The target is a glutathione S-transferase C-terminal domain-containing protein from Alphaproteobacteria.

Target sequence: MMKLFSMAGTCALSVHIVLEWIGAPFEVDVMDRGENHGAGYLAINSSGQVPALLLDDGQVLTEAAAILPFLADSFPAAGLASEATPLGRYPLTQLLSVLTGEVHVAFKPFFMPQRFVTDAAQFDAVRAQAFVVLAPMLAELDARIGTSDFVLGDRRSVADAYLYVLLRWVDNAPDGIAPYRNLARYRAAAEEEPAVQRALLRQGMAPVGAG

Starting minibinder sequence: MNFDFFEFFEDDPTEEQYVILIEQSAQRILILLKAYEIVDDDEKEEIAKRLEKAVNRFLKYSEEFEEYLKKKR

In silico complex, binder last:
Amino acid sequence: MMKLFSMAGTCALSVHIVLEWIGAPFEVDVMDRGENHGAGYLAINSSGQVPALLLDDGQVLTEAAAILPFLADSFPAAGLASEATPLGRYPLTQLLSVLTGEVHVAFKPFFMPQRFVTDAAQFDAVRAQAFVVLAPMLAELDARIGTSDFVLGDRRSVADAYLYVLLRWVDNAPDGIAPYRNLARYRAAAEEEPAVQRALLRQGMAPVGAG
Amino acid sequence: MNFDFFEFFEDDPTEEQYVILIEQSAQRILILLKAYEIVDDDEKEEIAKRLEKAVNRFLKYSEEFEEYLKKKR
Repeated sequence: MMKLFSMAGTCALSVHIVLEWIGAPFEVDVMDRGENHGAGYLAINSSGQVPALLLDDGQVLTEAAAILPFLADSFPAAGLASEATPLGRYPLTQLLSVLTGEVHVAFKPFFMPQRFVTDAAQFDAVRAQAFVVLAPMLAELDARIGTSDFVLGDRRSVADAYLYVLLRWVDNAPDGIAPYRNLARYRAAAEEEPAVQRALLRQGMAPVGAG
Repeated sequence: MNFDFFEFFEDDPTEEQYVILIEQSAQRILILLKAYEIVDDDEKEEIAKRLEKAVNRFLKYSEEFEEYLKKKR
């Protein structure tokens, strides 16, 4: 049985959502603050980061951007896999690279200003600057979604799970998600899905649409 | 401020962060109680273990906050 190591509020929720879409048996260990730095977890994943996915054969997979396509390809009946050609895989690979390497990274000064400046008097300015940088990225994602149900078009992919997680964090912006009407619709629709609802419940998290 | 991201826990929490930690752990307890009622029987033990952890975290954060307030005074 696969085992997902997670912490509430992290991008590990994206892997949890995909496992719920797949429907194969899995366990989830939602670690508390500090457990990820304990000897028990570090023996599994020396980086101390989440997600980590322990497979039945004892292999441990890390990095959401790698885990998500792996799950899609490993469970083709779930309908999440890209076409198995270089150009077929390119749209997903390209989008996950943007979401993990640019959009997620741009949120970090908001959540961890102490990693960017040492003077605590500057933390609020660093946090505010994060959303100045994020605004054009969110506007571009908003335009990309348009009226579509899924970020890559008319078909669900694992990128939709990752984007949903990022969109949970947008409510920290000065005007929240409201300026991004297509993203707001997309996020609300995601929270109506039984798999997303089940992942949130098992993580002990509330939908963000509930306020 | 709505903190849906655990990374702010790496440093010693501020007063505001303690309030958020306590609120989030309390909310997690309530959500897990609901989850216990609706999950399949083979998942109830998982939810019960998480509920125990959530209660322990709520108590731990409450104790730490009390100590923080004593030191601040």

All structures and binding outcomes here are computed predictions, and none has been measured experimentally.

The first trial puts leucine in place of binder Phe5, a loop residue lying against target Phe111 and Trp169. The predicted effect is positive, and this variant becomes the parent sequence. Leucine keeps both aromatic partners and adds target Gly9 and Thr10, suggesting that a smaller hydrophobic side chain settles better here.

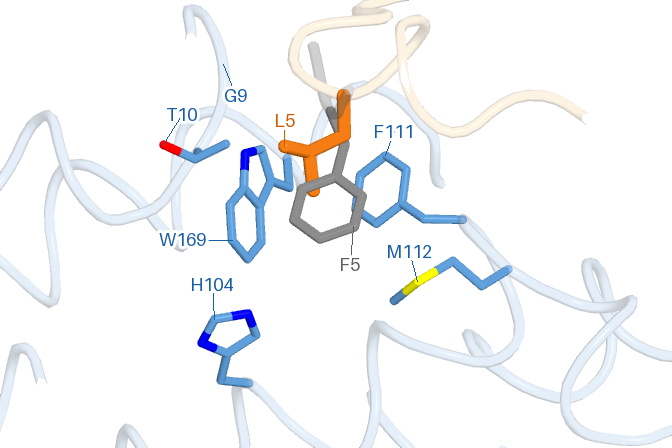
Leucine in place of Phe5 near target Gly9, Thr10, Phe111 and Trp169, with the old side chain gray, the new one orange and target residues blue. In every panel, a dashed line is a polar contact in that particular model; the description keeps to bonds found in a majority of the models.

The second trial introduces methionine in place of Leu5, leucine in place of Glu46 and tryptophan in place of Arg50. Besides the Leu5 contacts, this involves two helical residues: Glu46 forms a salt bridge with target Arg202, and Arg50 hydrogen-bonds to the backbone of target Arg202 and Gln203. The predicted effect is negative, and the binder cannot be placed reliably. Lost polar pairing may contribute.

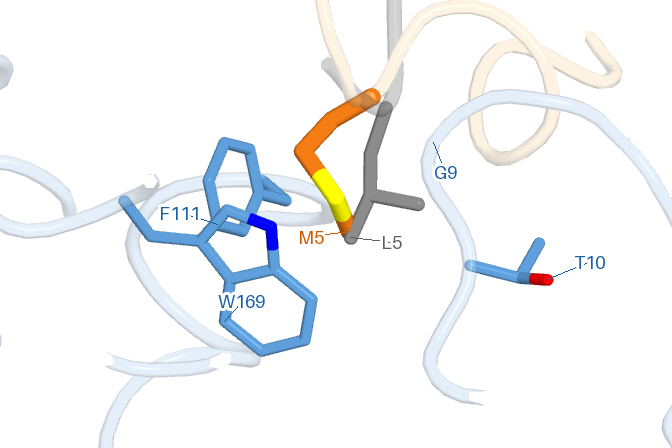
Methionine in place of Leu5, with target Gly9, Thr10, Phe111 and Trp169.

Next come threonine in place of Asn2, asparagine in place of Asp11 and valine in place of Ile38. The original residues respectively hydrogen-bond to target Arg168 and Asn172, pair with target Arg33 and touch target Leu201. Together the substitutions have a strongly negative predicted effect. The binding mode becomes uncertain, and the missing charge at position 11 is one possible cause.

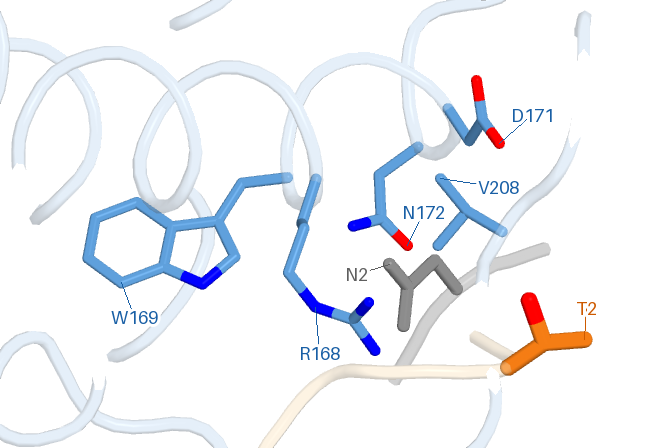
Threonine in place of Asn2, with target Arg168, Asp171 and Asn172.

The fourth trial combines isoleucine in place of Phe3, threonine in place of Arg28 and tryptophan in place of Arg50. Phe3 only grazes target Asn172, Arg28 rests on target Gly204, and Arg50 meets target Val30 besides making its hydrogen bonds. The predicted effect is strongly negative, with no dependable complex. Tryptophan may be too bulky at position 50, but it is never tested alone.

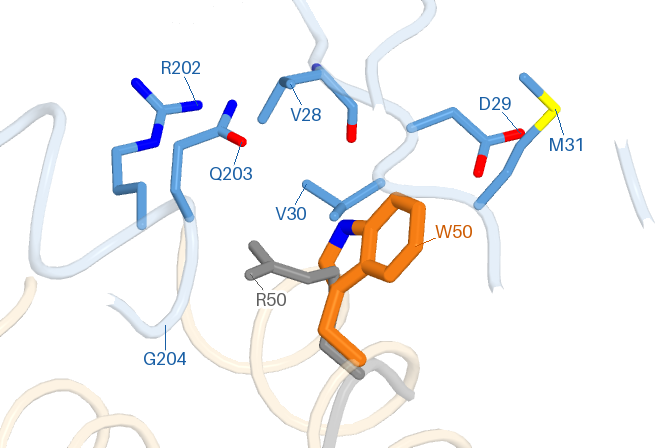
Tryptophan in place of Arg50, overlaid on the parent's pose, with target Val30, Arg202 and Gln203.

In the fifth trial, serine stands in place of Asn2, and leucine in place of both Arg28 and Glu46. These residues contact target Arg168 and Asn172, Gly204, and Arg202, respectively. Strongly negative in its predicted effect, the combination leaves the binder's position unresolved. Leucine cannot retain the Glu46 salt bridge, which may explain part of this.

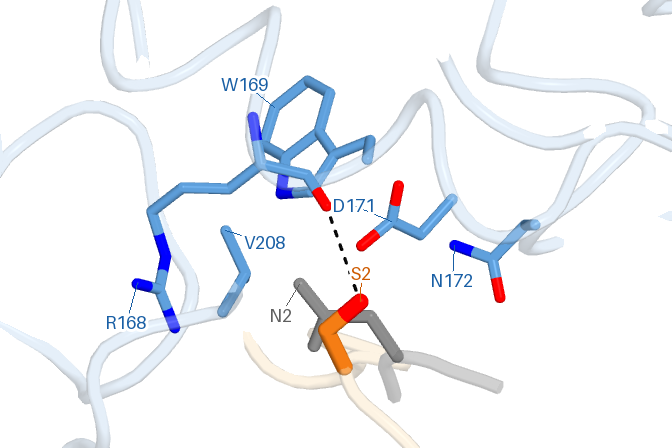
Serine in place of Asn2, with target Arg168, Asp171 and Asn172.

The sixth trial tests only asparagine in place of Asp4, which forms a salt bridge with target Arg168 and touches target Gly9, Trp169 and Met205. The predicted effect is strongly negative, and no reliable arrangement emerges. Asparagine preserves the size while removing the charge, so the salt bridge probably anchors the binder's N-terminal loop.

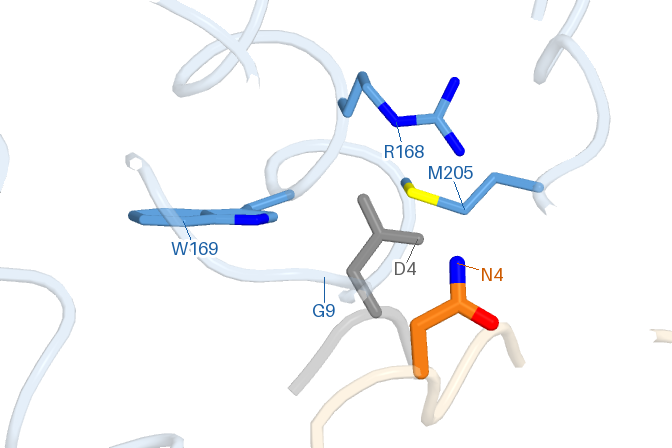
Asparagine in place of Asp4, with target Gly9, Arg168, Trp169 and Met205.

The seventh trial brings phenylalanine in place of Arg28, arginine in place of Glu46 and tyrosine in place of Arg57. Arg28 touches target Gly204, while Glu46 and Arg57 pair with target Arg202 and Asp32. This set has a strongly negative predicted effect and yields no trustworthy complex. It plausibly suffers from removing both charge pairs and setting a positive charge beside target Arg202.

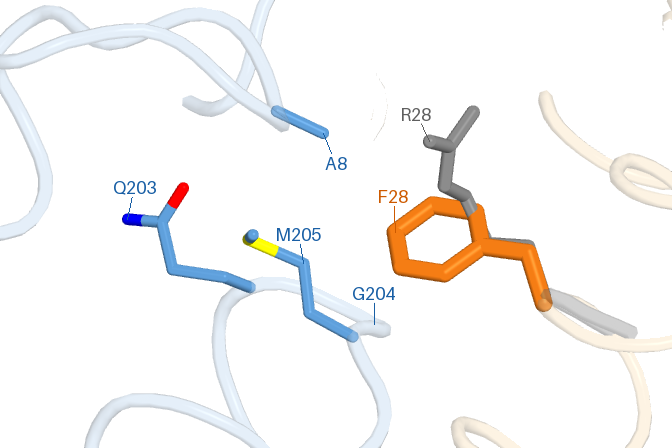
Phenylalanine in place of Arg28, overlaid on the parent's pose, with target Gln203, Gly204 and Met205.

The eighth trial has tyrosine in place of Ile31, methionine in place of Leu32 and aspartate in place of Glu43. Ile31 covers target Leu201 and Gly204 through Ala206, Leu32 touches target Gly204, and Glu43 pairs with target Arg198 and Arg202. Here the predicted effect is negative. The binder shifts: Tyr31 trades target Gly204 for Pro207, Met32 stays on Gly204, and Asp43 has no lasting partner. Aspartate may be too short to reach the arginines, or tyrosine may displace the helix.

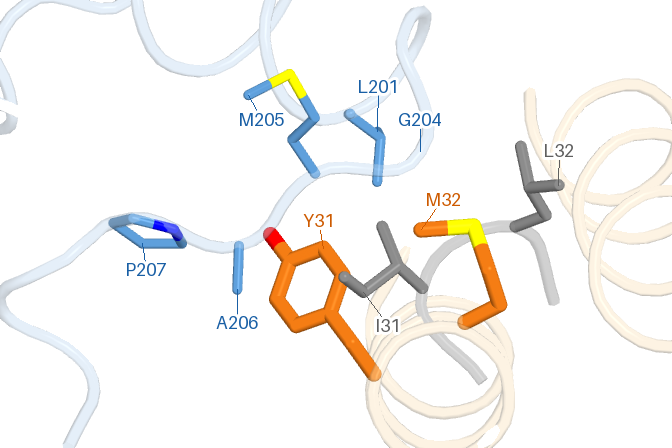
Tyrosine in place of Ile31 and methionine in place of Leu32, with target Leu201 and Gly204 through Pro207.

The ninth trial places glutamate in place of Phe6, a loop residue with no persistent target contact. Its predicted effect is negative. Glu6 merely brushes target Arg33, while binder Asn2, Asp4 and Leu5 lose contacts with target Asn172, Trp169 and Gly9, respectively. Phe6 may therefore help shape the loop.

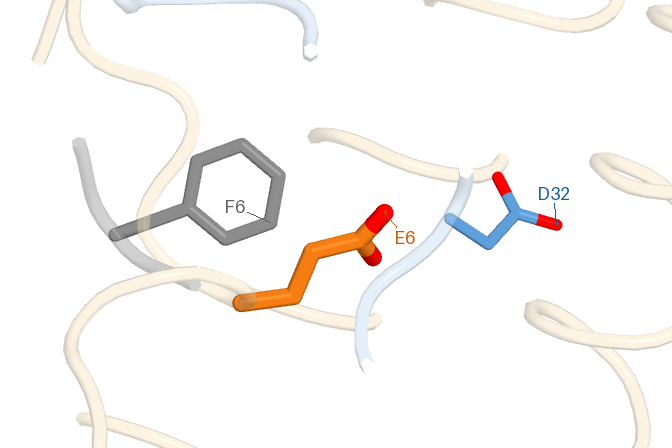
Glutamate in place of Phe6, with the parent overlaid on the new pose, near target Asp32.

With isoleucine in place of Leu32, the tenth trial alters a helical residue lying against target Gly204. The predicted effect is negative, and the docking becomes uncertain. Isoleucine branches at the beta carbon, which may suit the helix or this close approach less well.

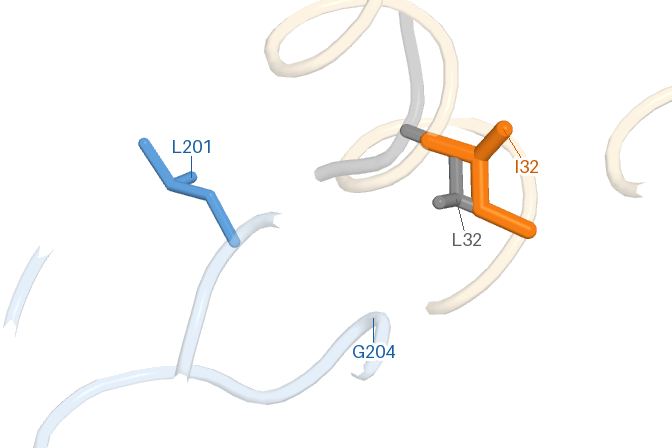
Isoleucine in place of Leu32, with target Leu201 and Gly204.

The eleventh trial uses glutamine in place of Glu7, lysine in place of Gln17 and threonine in place of Lys34. Glu7 touches target Arg33 and hydrogen-bonds to it through its own backbone, Gln17 grazes target Arg127, and Lys34 lies against target Leu201. A strongly negative predicted effect follows, without a well-defined complex. Less favorable charge near the target arginines could contribute, as could the shorter side chain at position 34.

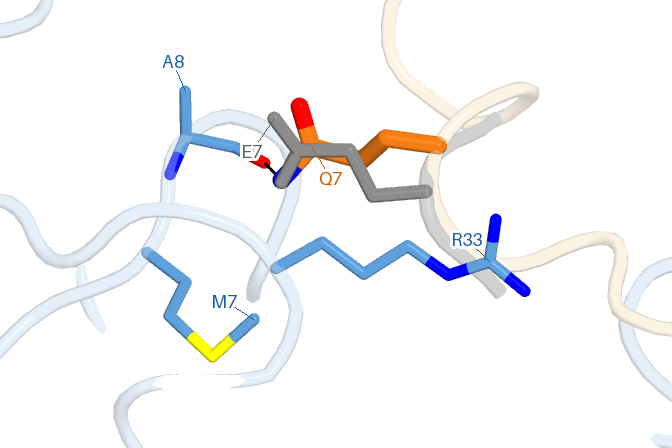
Glutamine in place of Glu7, with target Met7, Ala8 and Arg33.

The twelfth trial sets tyrosine in place of Leu32, the neighbor of target Gly204. The predicted effect is essentially neutral, and the parent sequence is retained. Tyrosine lies against target Gln203 and Gly204 and hydrogen-bonds to their backbone. Losses elsewhere, including binder Ile31's contact with target Leu201, may offset this gain.

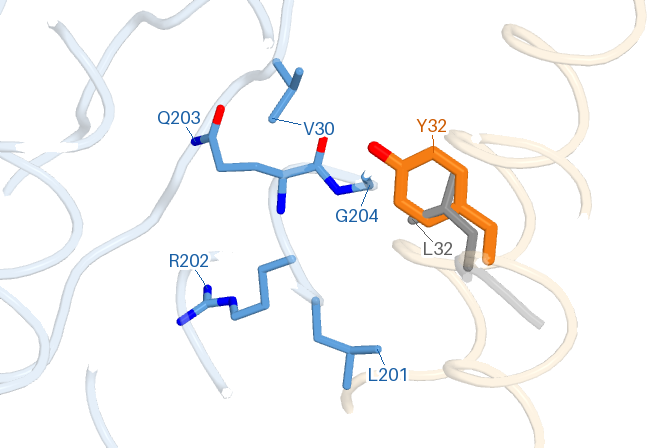
Tyrosine in place of Leu32, with target Gln203 and Gly204.

Valine in place of Leu32 probes the same contact with target Gly204 in the thirteenth trial. This time the predicted effect is strongly negative, and the binder finds no reliable position. Valine is beta-branched like isoleucine and shorter still, so the site appears to want reach without branching near the backbone.

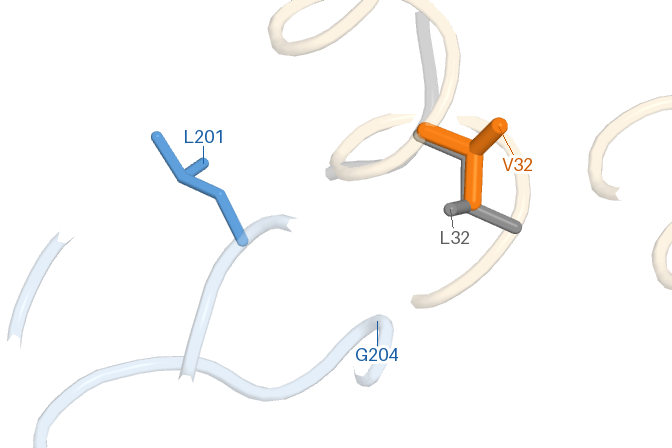
Valine in place of Leu32, with target Leu201 and Gly204.

The fourteenth trial combines isoleucine in place of Glu10, valine in place of Ile31 and asparagine in place of Arg50. The backbone of Glu10 hydrogen-bonds to target Arg33, Ile31 covers the patch around target Gly204, and Arg50 reaches target Val30, Arg202 and Gln203. The predicted effect is strongly positive, and all three substitutions enter the parent sequence. Ile10 keeps the backbone bond, Val31 gives up only target Ala206, and Asn50 hydrogen-bonds to the backbone of target Val30. Binder Phe8 now meets target Arg33, and binder Phe9 meets target Phe111 and Met112. Smaller helical side chains and a resettled loop may improve the fit, but no substitution can be credited individually.

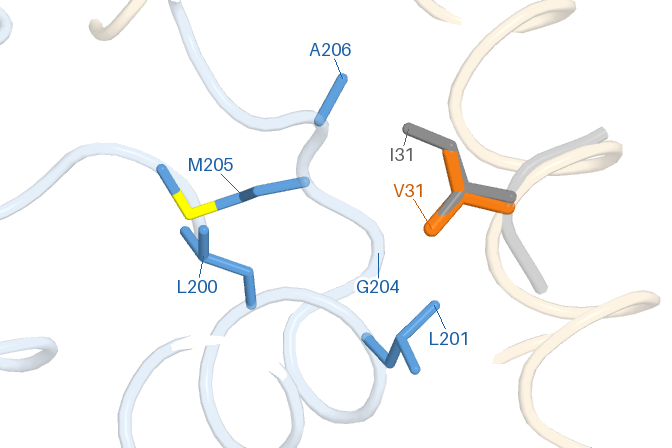
Valine in place of Ile31, with target Leu201, Gly204, Met205 and Ala206.

The fifteenth trial introduces phenylalanine in place of both Leu5 and Val31, and glutamate in place of Arg28. Leu5 sits against target Phe111 and Trp169, Val31 against target Leu201, Gly204 and Met205, and Arg28 against Gly204. For this variant the predicted effect is strongly negative, and its placement is uncertain. The rings may crowd sites that suit smaller residues, although the charge reversal could also matter.

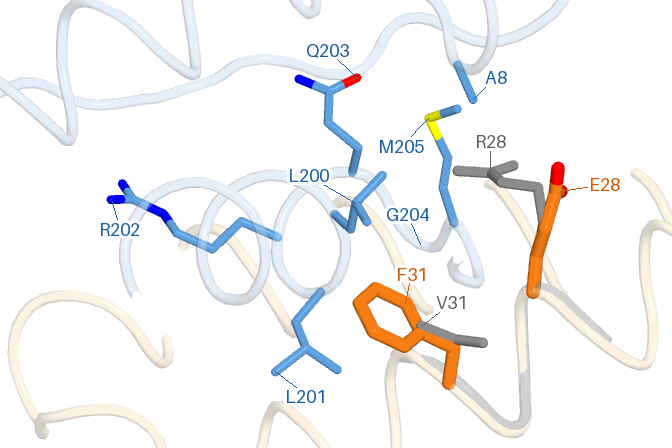
Phenylalanine in place of Val31 and glutamate in place of Arg28, overlaid on the parent's pose, with target Leu201, Gly204 and Met205.

The sixteenth trial revisits glutamate in place of Phe6, which still lacks a stable target contact in the current parent sequence. The predicted effect is again negative. Glu6 touches target Met7 and makes a backbone hydrogen bond with target Ala8, but binder Asp4 loses target Gly9 and Trp169. The new contacts seem to come at the anchor's expense.

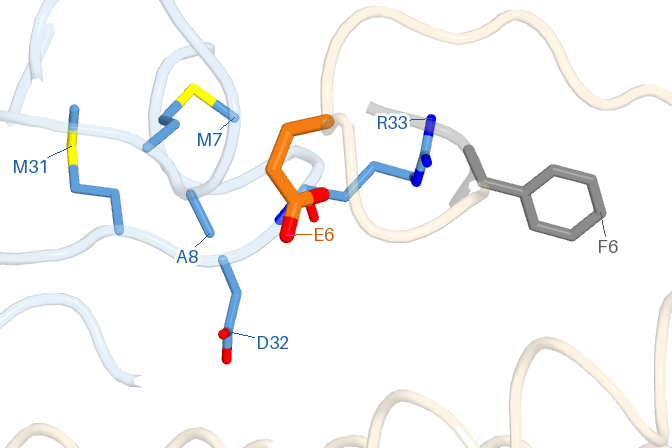
Glutamate in place of Phe6, with the parent overlaid on the new pose, near target Met7, Ala8 and Arg33.

The best design is that of the fourteenth trial, carrying Leu5, Ile10, Val31 and Asn50. Its interface is confidently modelled, and its predicted binding is far better than that of the starting design.

Final sequence: MNFDLFEFFIDDPTEEQYVILIEQSAQRILVLLKAYEIVDDDEKEEIAKNLEKAVNRFLKYSEEFEEYLKKKR

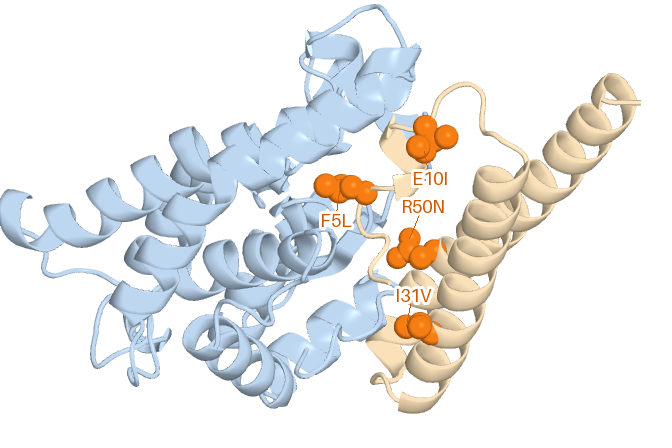
The final complex, with the target pale blue, the binder pale orange and side chains that differ from the start as orange spheres.

For this target, the predictions favor a binder loop with a negative charge at position 4 facing target Arg168, leucine at position 5 against target Phe111 and Trp169, and phenylalanine retained at position 6. On the first helix, they favor leucine or tyrosine at position 32 over target Gly204. Evidence from combined substitutions also supports a small aliphatic residue at position 31 and asparagine at position 50 beside target Val30, with isoleucine at position 10. The best model keeps salt bridges from binder Asp11 to target Arg33, Glu43 and Glu46 to target Arg202, Lys53 to target Asp29 and Glu35, and Arg57 to target Asp32, though none is tested alone. The predictions argue against neutralizing Asp4, glutamate at position 6 and beta-branching at position 32, and more tentatively against aromatic bulk at positions 31 and 50.